The target is the transcriptional regulator MntR from Spirochaetaceae: MTEYSESLEMYLETILDLSVDGDEVYSVDVAKKLKVSKPSVNRALGILKNDGMINHEHYGSISLTKQGLALAEDVRLRHDSIKAFLICSLNLDPALAEKDACRMEHILSPGTLEAIKDFVKSHTKEPT

The starting design is a 64-residue minibinder: SRFEERRAKIAAFRAQLPKVQELARRRRERQKRGGSTEADRAEDRKGWRALAELLDIDSEIMSL

Computed backbone of the complex, before any changes:
């Protein structure tokens, strides 16, 4: 699995979120959403383009490639799964769960995620 | 194809997520009220099953 930095995964996830409903996505929209400078955004977009994760022409809109879409979707799914676990299993406040899931989605090992799944399944079965 | 199977599973995940969120919201309300009836426990089990299904779909997507 290609290991991306936390910030690069956040850029891909942000591009996915902004492209909902077919909206065109521009670097200014990404900068505004992430509250980062345009030079930082442009640097990150350059890396993502060179890695084949986005299509971005100078001054043009940003779109995800098939590879970029898949990675952005994986990050989003991990976010949603962790958030659901935090709320459902640990009764965490939804706002706190959102904040913590955003950070956890980039750092949890596959083994920890599998243990979470096993824990949740153990609570679904009736005693025999 | 793997691409089409992946699209279908992502759609299933998105459909399941609101169910999980609503059951979690109801559990929080029951716990604030101190609910511990058998009906409350049955509803809690529904929440656990819904979450388990969501996580199974997640695993299926990651294995593609």
């Amino acid at each position: 699995m290609t290991e991306y930095s936390e910030s690069l995964e956040m850029y891909l996830e942000t591009i996915l979120d902004l492209s909902v409903d077919g909206d065109e996505v521009y670097s200014v929209d990404v900068a505004k959403k992430l509250k980062v400078s345009k030079p930082s955004v442009n640097r990150a977009l350059g890396i993502l383009k060179n890695d084949g994760m986005i299509n971005h022409e100078h001054y043009g809109s940003i779109s995800l490639t098939k590879q970029g879409l898949a990675l952005a979707e994986d990050v989003r799914l991990r976010h949603d799964s962790i958030k659901a676990f935090l709320i459902c299993s640990l009764n965490l406040d939804p706002a706190l769960a959102e904040k913590d899931a955003c950070r956890m989605e980039h750092i949890l090992s596959p083994g920890t995620l599998e243990a979470i799944k096993d824990f949740v399944k153990s609570h679904t079965k009736e005693p025999t | 194809s793997r691409f089409e199977e992946r699209r279908a599973k992502i759609a299933a995940f998105r459909a399941q997520l609101p169910k999980v969120q609503e059951l979690a919201r109801r559990r929080r309300e029951r716990q604030k009220r101190g609910g511990s009836t058998e009906a409350d426990r049955a509803e809690d089990r529904k929440g656990w099953r819904a979450l388990a299904e969501l996580l199974d779909i997640d695993s299926e997507i990651m294995s593609l």

The site is mostly helical, mixing nonpolar target residues such as L77, A84 and V120 with charged ones such as E73, D80 and K117. Two binder helices lie across it. Below, residues numbered up to 64 are the binder's, and higher numbers are the target's. All structures and binding effects come from computation, not experiment. Each variant is built from, and compared with, the incumbent, the best design so far.

## Two phenylalanines

What does R45F+M62F do? It is predicted to weaken binding. F45 lies along target K125, E126 and P127 but cannot keep arginine's salt bridge to E126. F62 only grazes R78, whereas methionine rested against D74 and L77. Either change could be responsible.

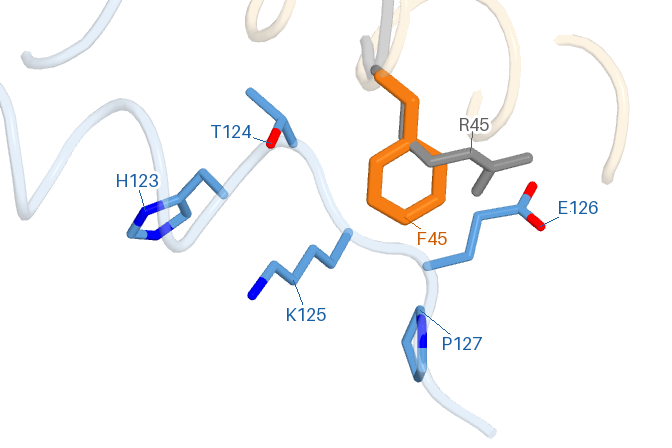
R45F near target K125, E126 and P127, with the old side chain gray, the new one orange and target residues blue. Throughout, dashed lines are the polar contacts of just the one model drawn; the discussion ignores those that don't recur across predictions.

## Leucine at 62

Can M62L stand in for methionine? The predicted loss is large. Leucine loses L77 and scarcely reaches D74, suggesting that methionine's longer, flexible chain fits this spot better.

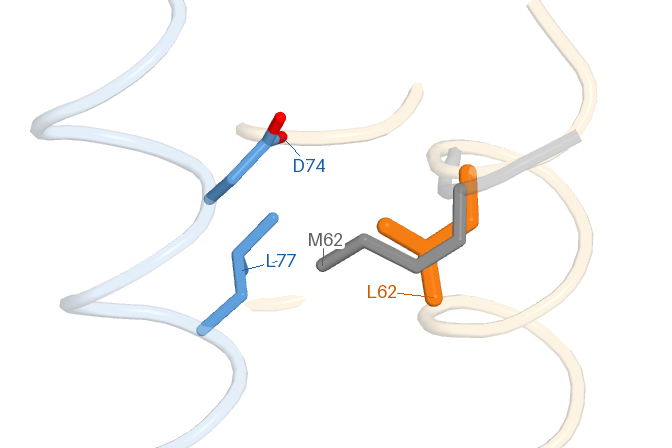
M62L beside target D74 and L77.

## Glutamate at 24

How does A24E fare? It underperforms in silico. Glutamate adds I87 to alanine's contact with C88, but elsewhere binder R14 sits near the like-charged target R76, and M62 leaves L77. The cost may lie in these distant shifts.

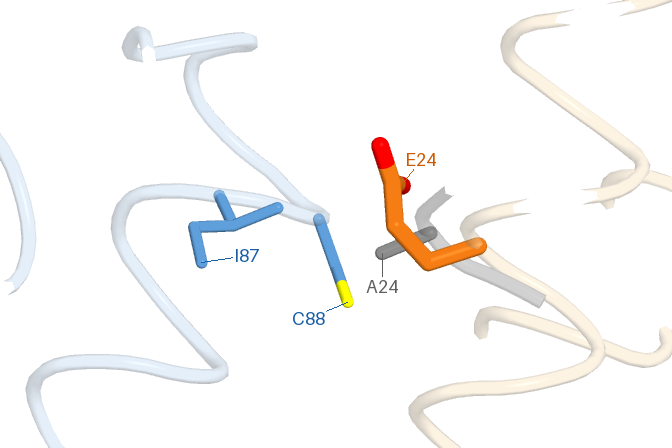
A24E beside target I87 and C88.

## Lysine at 45

Does R45K matter? Predicted binding is about the same. Lysine trades the E126 salt bridge for hydrogen bonds to the backbone of H123 and K125, so that bridge appears replaceable.

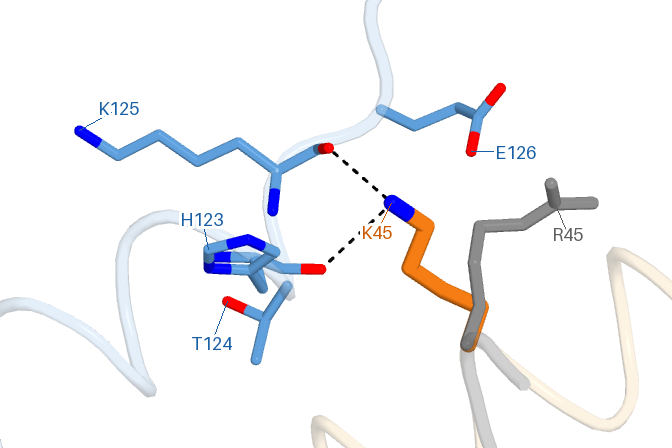
R45K near target H123, K125 and E126.

## Neighbouring leucines

What follows from L54A+L55I? The variant is far less likely to bind, by the model, which cannot place it reliably. L54 only skimmed A84, but L55 nestled against S81, K117 and V120. Isoleucine branches closer to the backbone and may fit poorly there, though neither mutation is isolated.

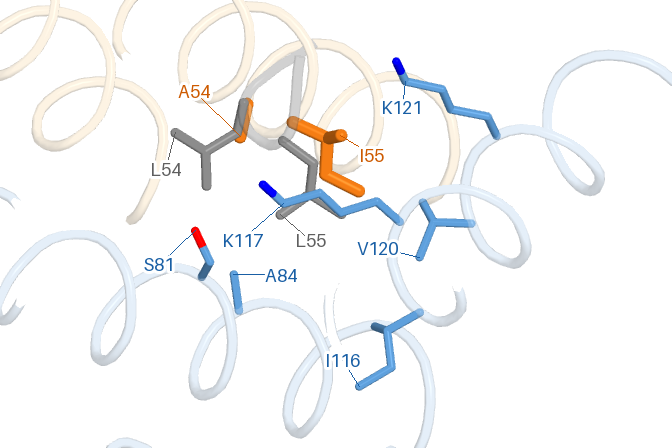
L55I and L54A near target S81, A84, K117 and V120.

## Positions 14 and 52

What about R14Y+A52E? The predicted effect is strongly negative, and no dependable pose emerges. R14 only brushed E73, while A52 sat at the edge of V120, K121 and T124. Glutamate might crowd that space, but this pair cannot assign blame.

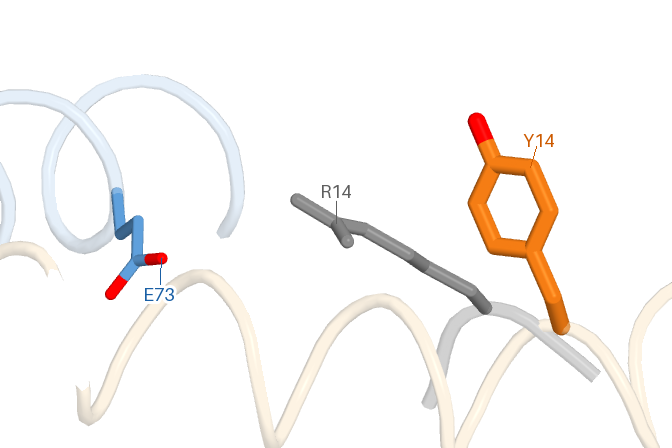
R14Y near target E73, with the variant laid onto the earlier design's pose.

## Glutamine at 28

Is R28Q an improvement? It brings a predicted loss. Glutamine keeps the hydrogen bond to the L92 backbone and adds one to the I87 backbone, so the contacts do not explain the result.

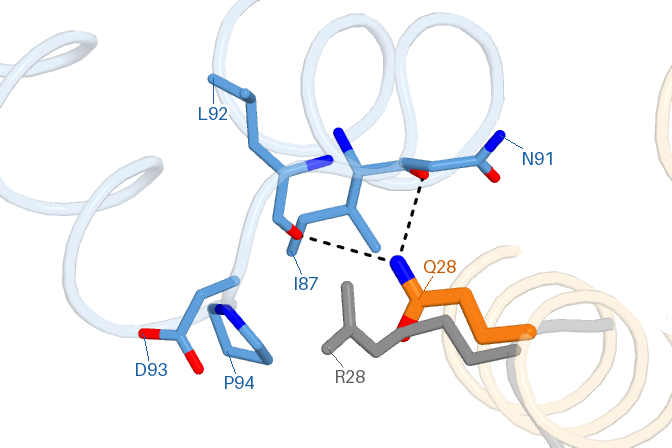
R28Q near target I87 and L92.

## Positions 28 and 59

How does R28Y+S59R compare? It is predicted to weaken binding. Y28 spreads over N91 through P94 but gives up the L92 backbone bond. R59 replaces serine's hydrogen bond to K117 with salt bridges to E114 and D118, while approaching the positive K121. The lost hydrogen bonds or that repulsion may outweigh the additions.

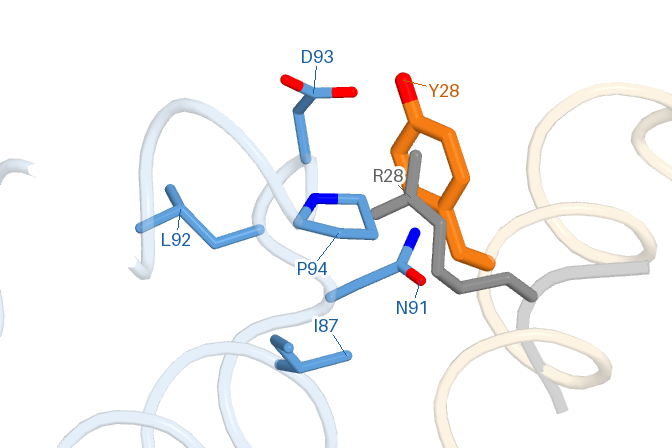
R28Y near target N91, L92, D93 and P94.

## Valine and tyrosine

Does L51V+L55Y help? The pair underperforms in silico. V51 exchanges F85 for C88. Y55 hydrogen-bonds to the S81 backbone but loses V120, and binder D58 no longer bonds to S81. The leucines plausibly suit this largely nonpolar patch better.

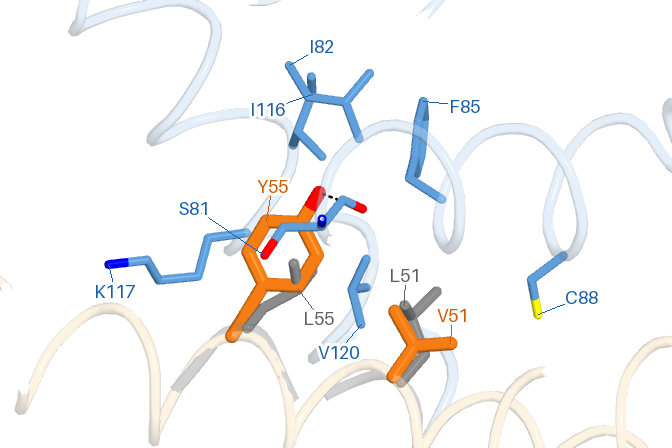
L55Y and L51V near target S81, F85, C88 and V120.

## Positions 27 and 31

What happens with R27H+Q31N? A large predicted loss follows, with no trustworthy placement. R27 hydrogen-bonded to the C88 backbone and Q31 to N91. Both replacements are shorter and may fall short of those partners.

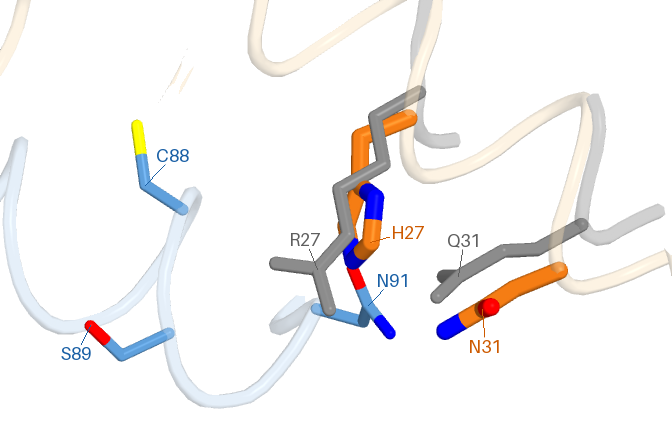
R27H and Q31N near target C88, S89 and N91.

## Leucines at 13 and 49

Where does F13L+R49L lead? It is predicted to weaken binding sharply, leaving the pose uncertain. F13 covered L77 and D80, and R49 leaned on T124. Losing the ring's broad surface is one possible cause, inseparable here from the change at 49.

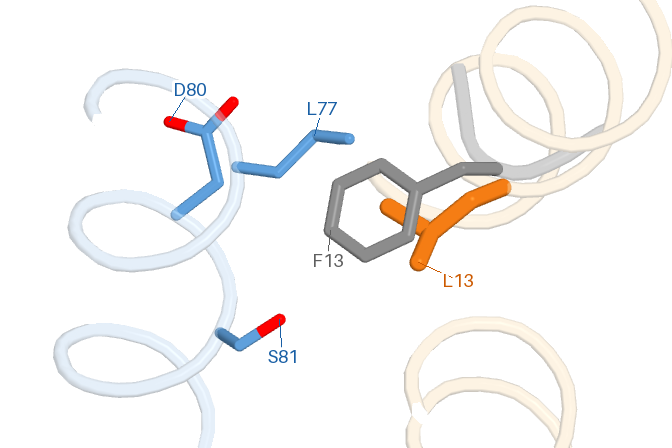
F13L near target L77, D80 and S81.

## Phenylalanine at 58

What does D58F do? It is predicted to strengthen binding and becomes the incumbent. Aspartate hydrogen-bonded to S81, whereas phenylalanine settles against L77, R78 and S81, and binder I10 now reaches L77 too. Burying nonpolar surface seems worth more here than the polar bond.

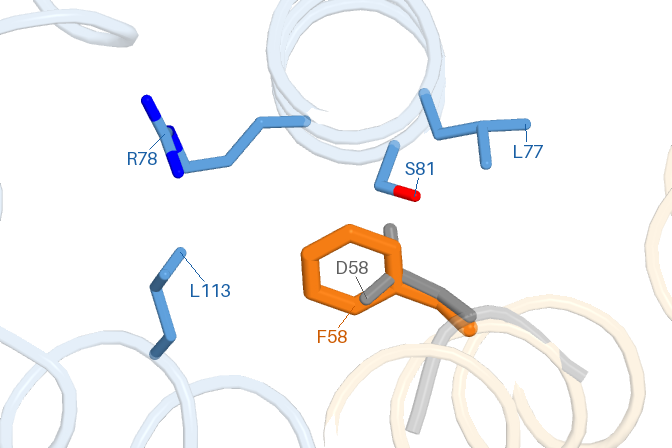
D58F near target L77, R78 and S81.

## Glycine at 52

Can A52G be tolerated? The predicted effect is strongly negative. Alanine lightly touched V120, K121 and T124, and glycine retains only a trace of V120. So small a contact change suggests another cause, perhaps glycine's tendency to destabilize helices.

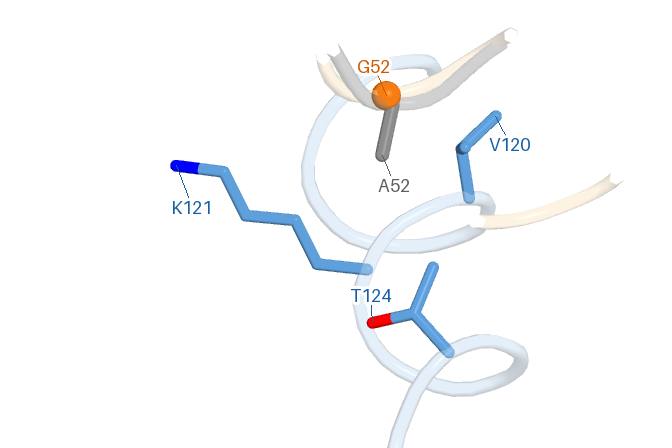
A52G near target V120, K121 and T124.

## Positions 18 and 41

Does P18A+R41K make a difference? It gives a predicted gain and is carried forward. Neither position holds a steady target contact before or after, although binder I10 regains E73. Removing proline may regularize the first helix, but the mutations are not tested separately.

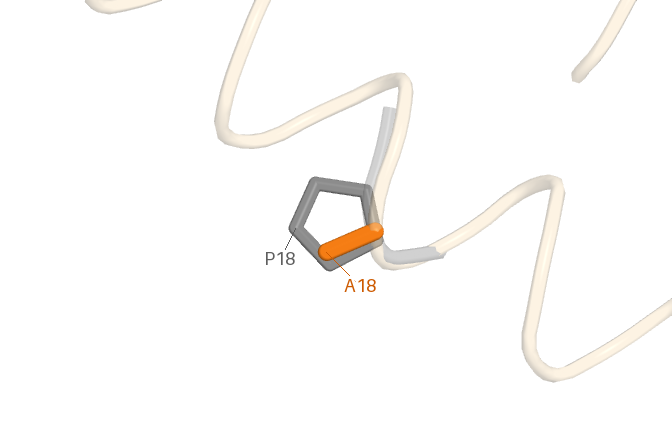
P18A, with no target residue close enough to be drawn.

## Positions 14 and 24

How do two familiar mutations combine in R14Y+A24E? They outperform the incumbent in silico and are both kept. R14 had no stable partner in that design, while Y14 rests on L77 and hydrogen-bonds to D80. E24 firms up a faint contact with I87 and C88, and binder R27 switches from the C88 backbone to N91.

Both mutations appeared earlier in variants with predicted losses, so their value seems to depend on context. Tyrosine also rules out the repulsion between R14 and target R76 that accompanied A24E alone.

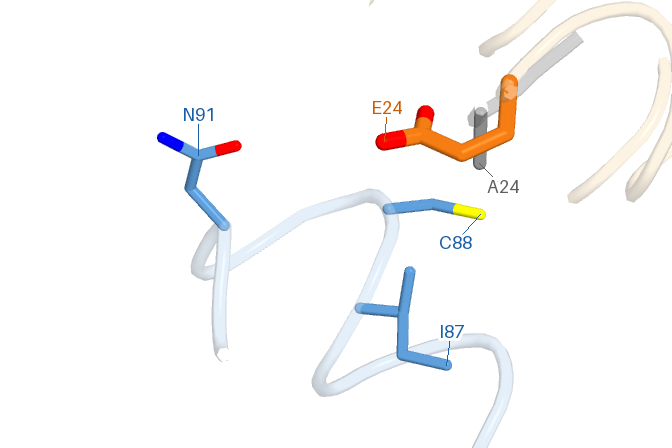
A24E near target I87, C88 and N91.

## Positions 13 and 56

What comes of F13I+D56A? The variant is much less likely to bind, by the model, and finds no reliable pose. It removes both the ring over L77 and D80 and aspartate's salt bridges to K117 and K121. Suspicion again touches position 13, but again a second mutation is involved.

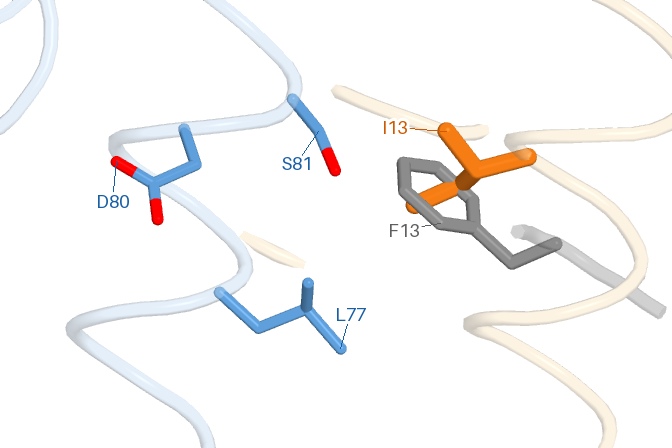
F13I near target L77, D80 and S81.

## Replacing two arginines

How does R6H+R27S fare? The predicted loss is large. H6 still touches A70 and hydrogen-bonds to D74, but arginine's salt bridges to E73 and D74 and its A70 backbone bond are gone. S27 no longer reaches N91. Long hydrogen-bond donors probably suit these spots, with positive charge helping at the acidic patch.

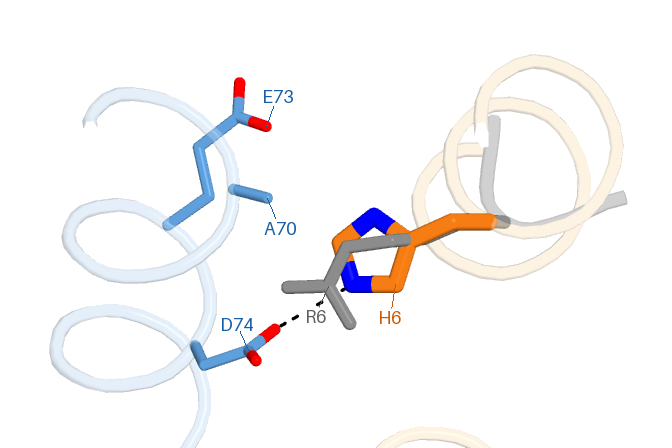
R6H near target A70, E73 and D74.

## Positions 49 and 56

Does R49H+D56Q shift the balance? Predicted binding is essentially unchanged, so the incumbent stays. H49 keeps T124 and adds a hydrogen bond to its backbone, while Q56 gives up the salt bridges to K117 and K121. Either those bridges matter little or histidine compensates.

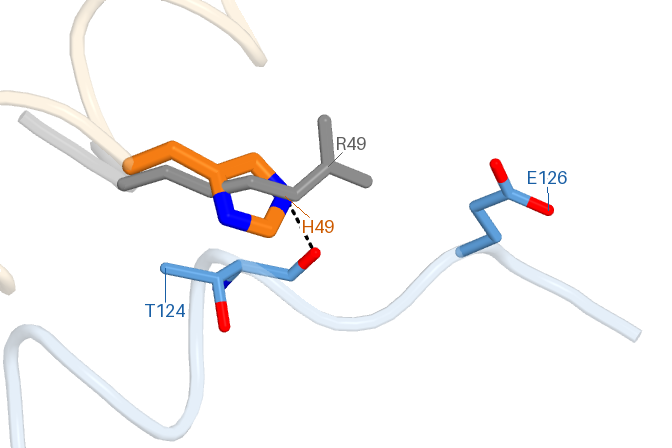
R49H near target T124 and E126.

## Glutamates at 14 and 52

What is the effect of Y14E+A52E? It is predicted to weaken binding greatly. E14 abandons L77 and D80, merely brushing R76. E52 presses against K121 and T124, and binder D56 loses its bridge to K121. Both variants containing A52E fare badly, which suggests crowding, though it is never tested alone.

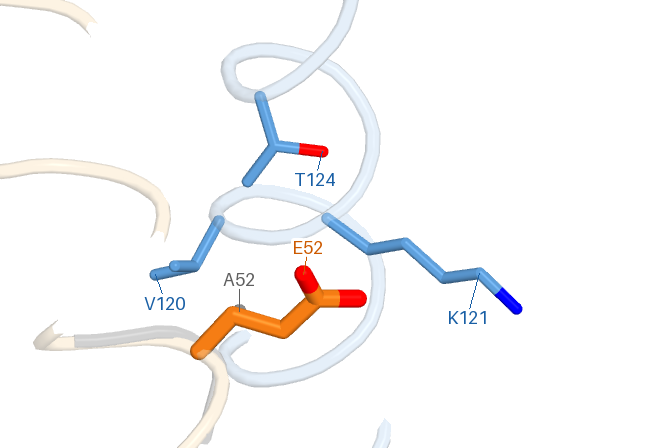
A52E near target V120, K121 and T124.

## What the predictions favor

The best design carries R14Y+P18A+A24E+R41K+D58F. It has a confidently modelled interface and is predicted to bind far better than the start.

Its sequence is: SRFEERRAKIAAFYAQLAKVQELERRRRERQKRGGSTEADKAEDRKGWRALAELLDIFSEIMSL

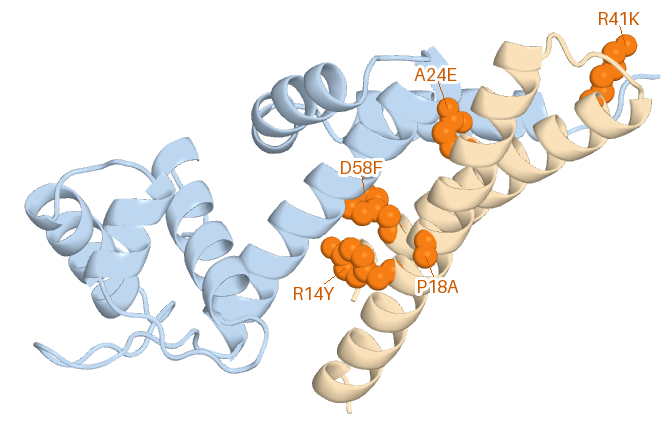
The final complex, with the target pale blue, the binder pale orange and side chains that differ from the start as orange spheres.

The predictions favor enclosing target L77 with large, mostly nonpolar binder side chains: F13, Y14, F58 and M62, supported by I10 and I61. Single mutations give the clearest case for phenylalanine at 58 and methionine at 62. Around target A84 and V120, the model prefers leucines at 51 and 55, beside the broadly contacting but untested W48.

At the margins, the predictions favor R6 against acidic E73 and D74, and arginines at 27 and 28 reaching N91 and the nearby backbone. Positions 45, 49 and 56 accept some polar alternatives. Position 52 appears to want alanine, small and helix-forming. The changes to avoid are glycine or glutamate there, shortened hydrogen-bond donors at 6, 27 and 28, and probably proline at 18 or the loss of a ring at 13 or 14.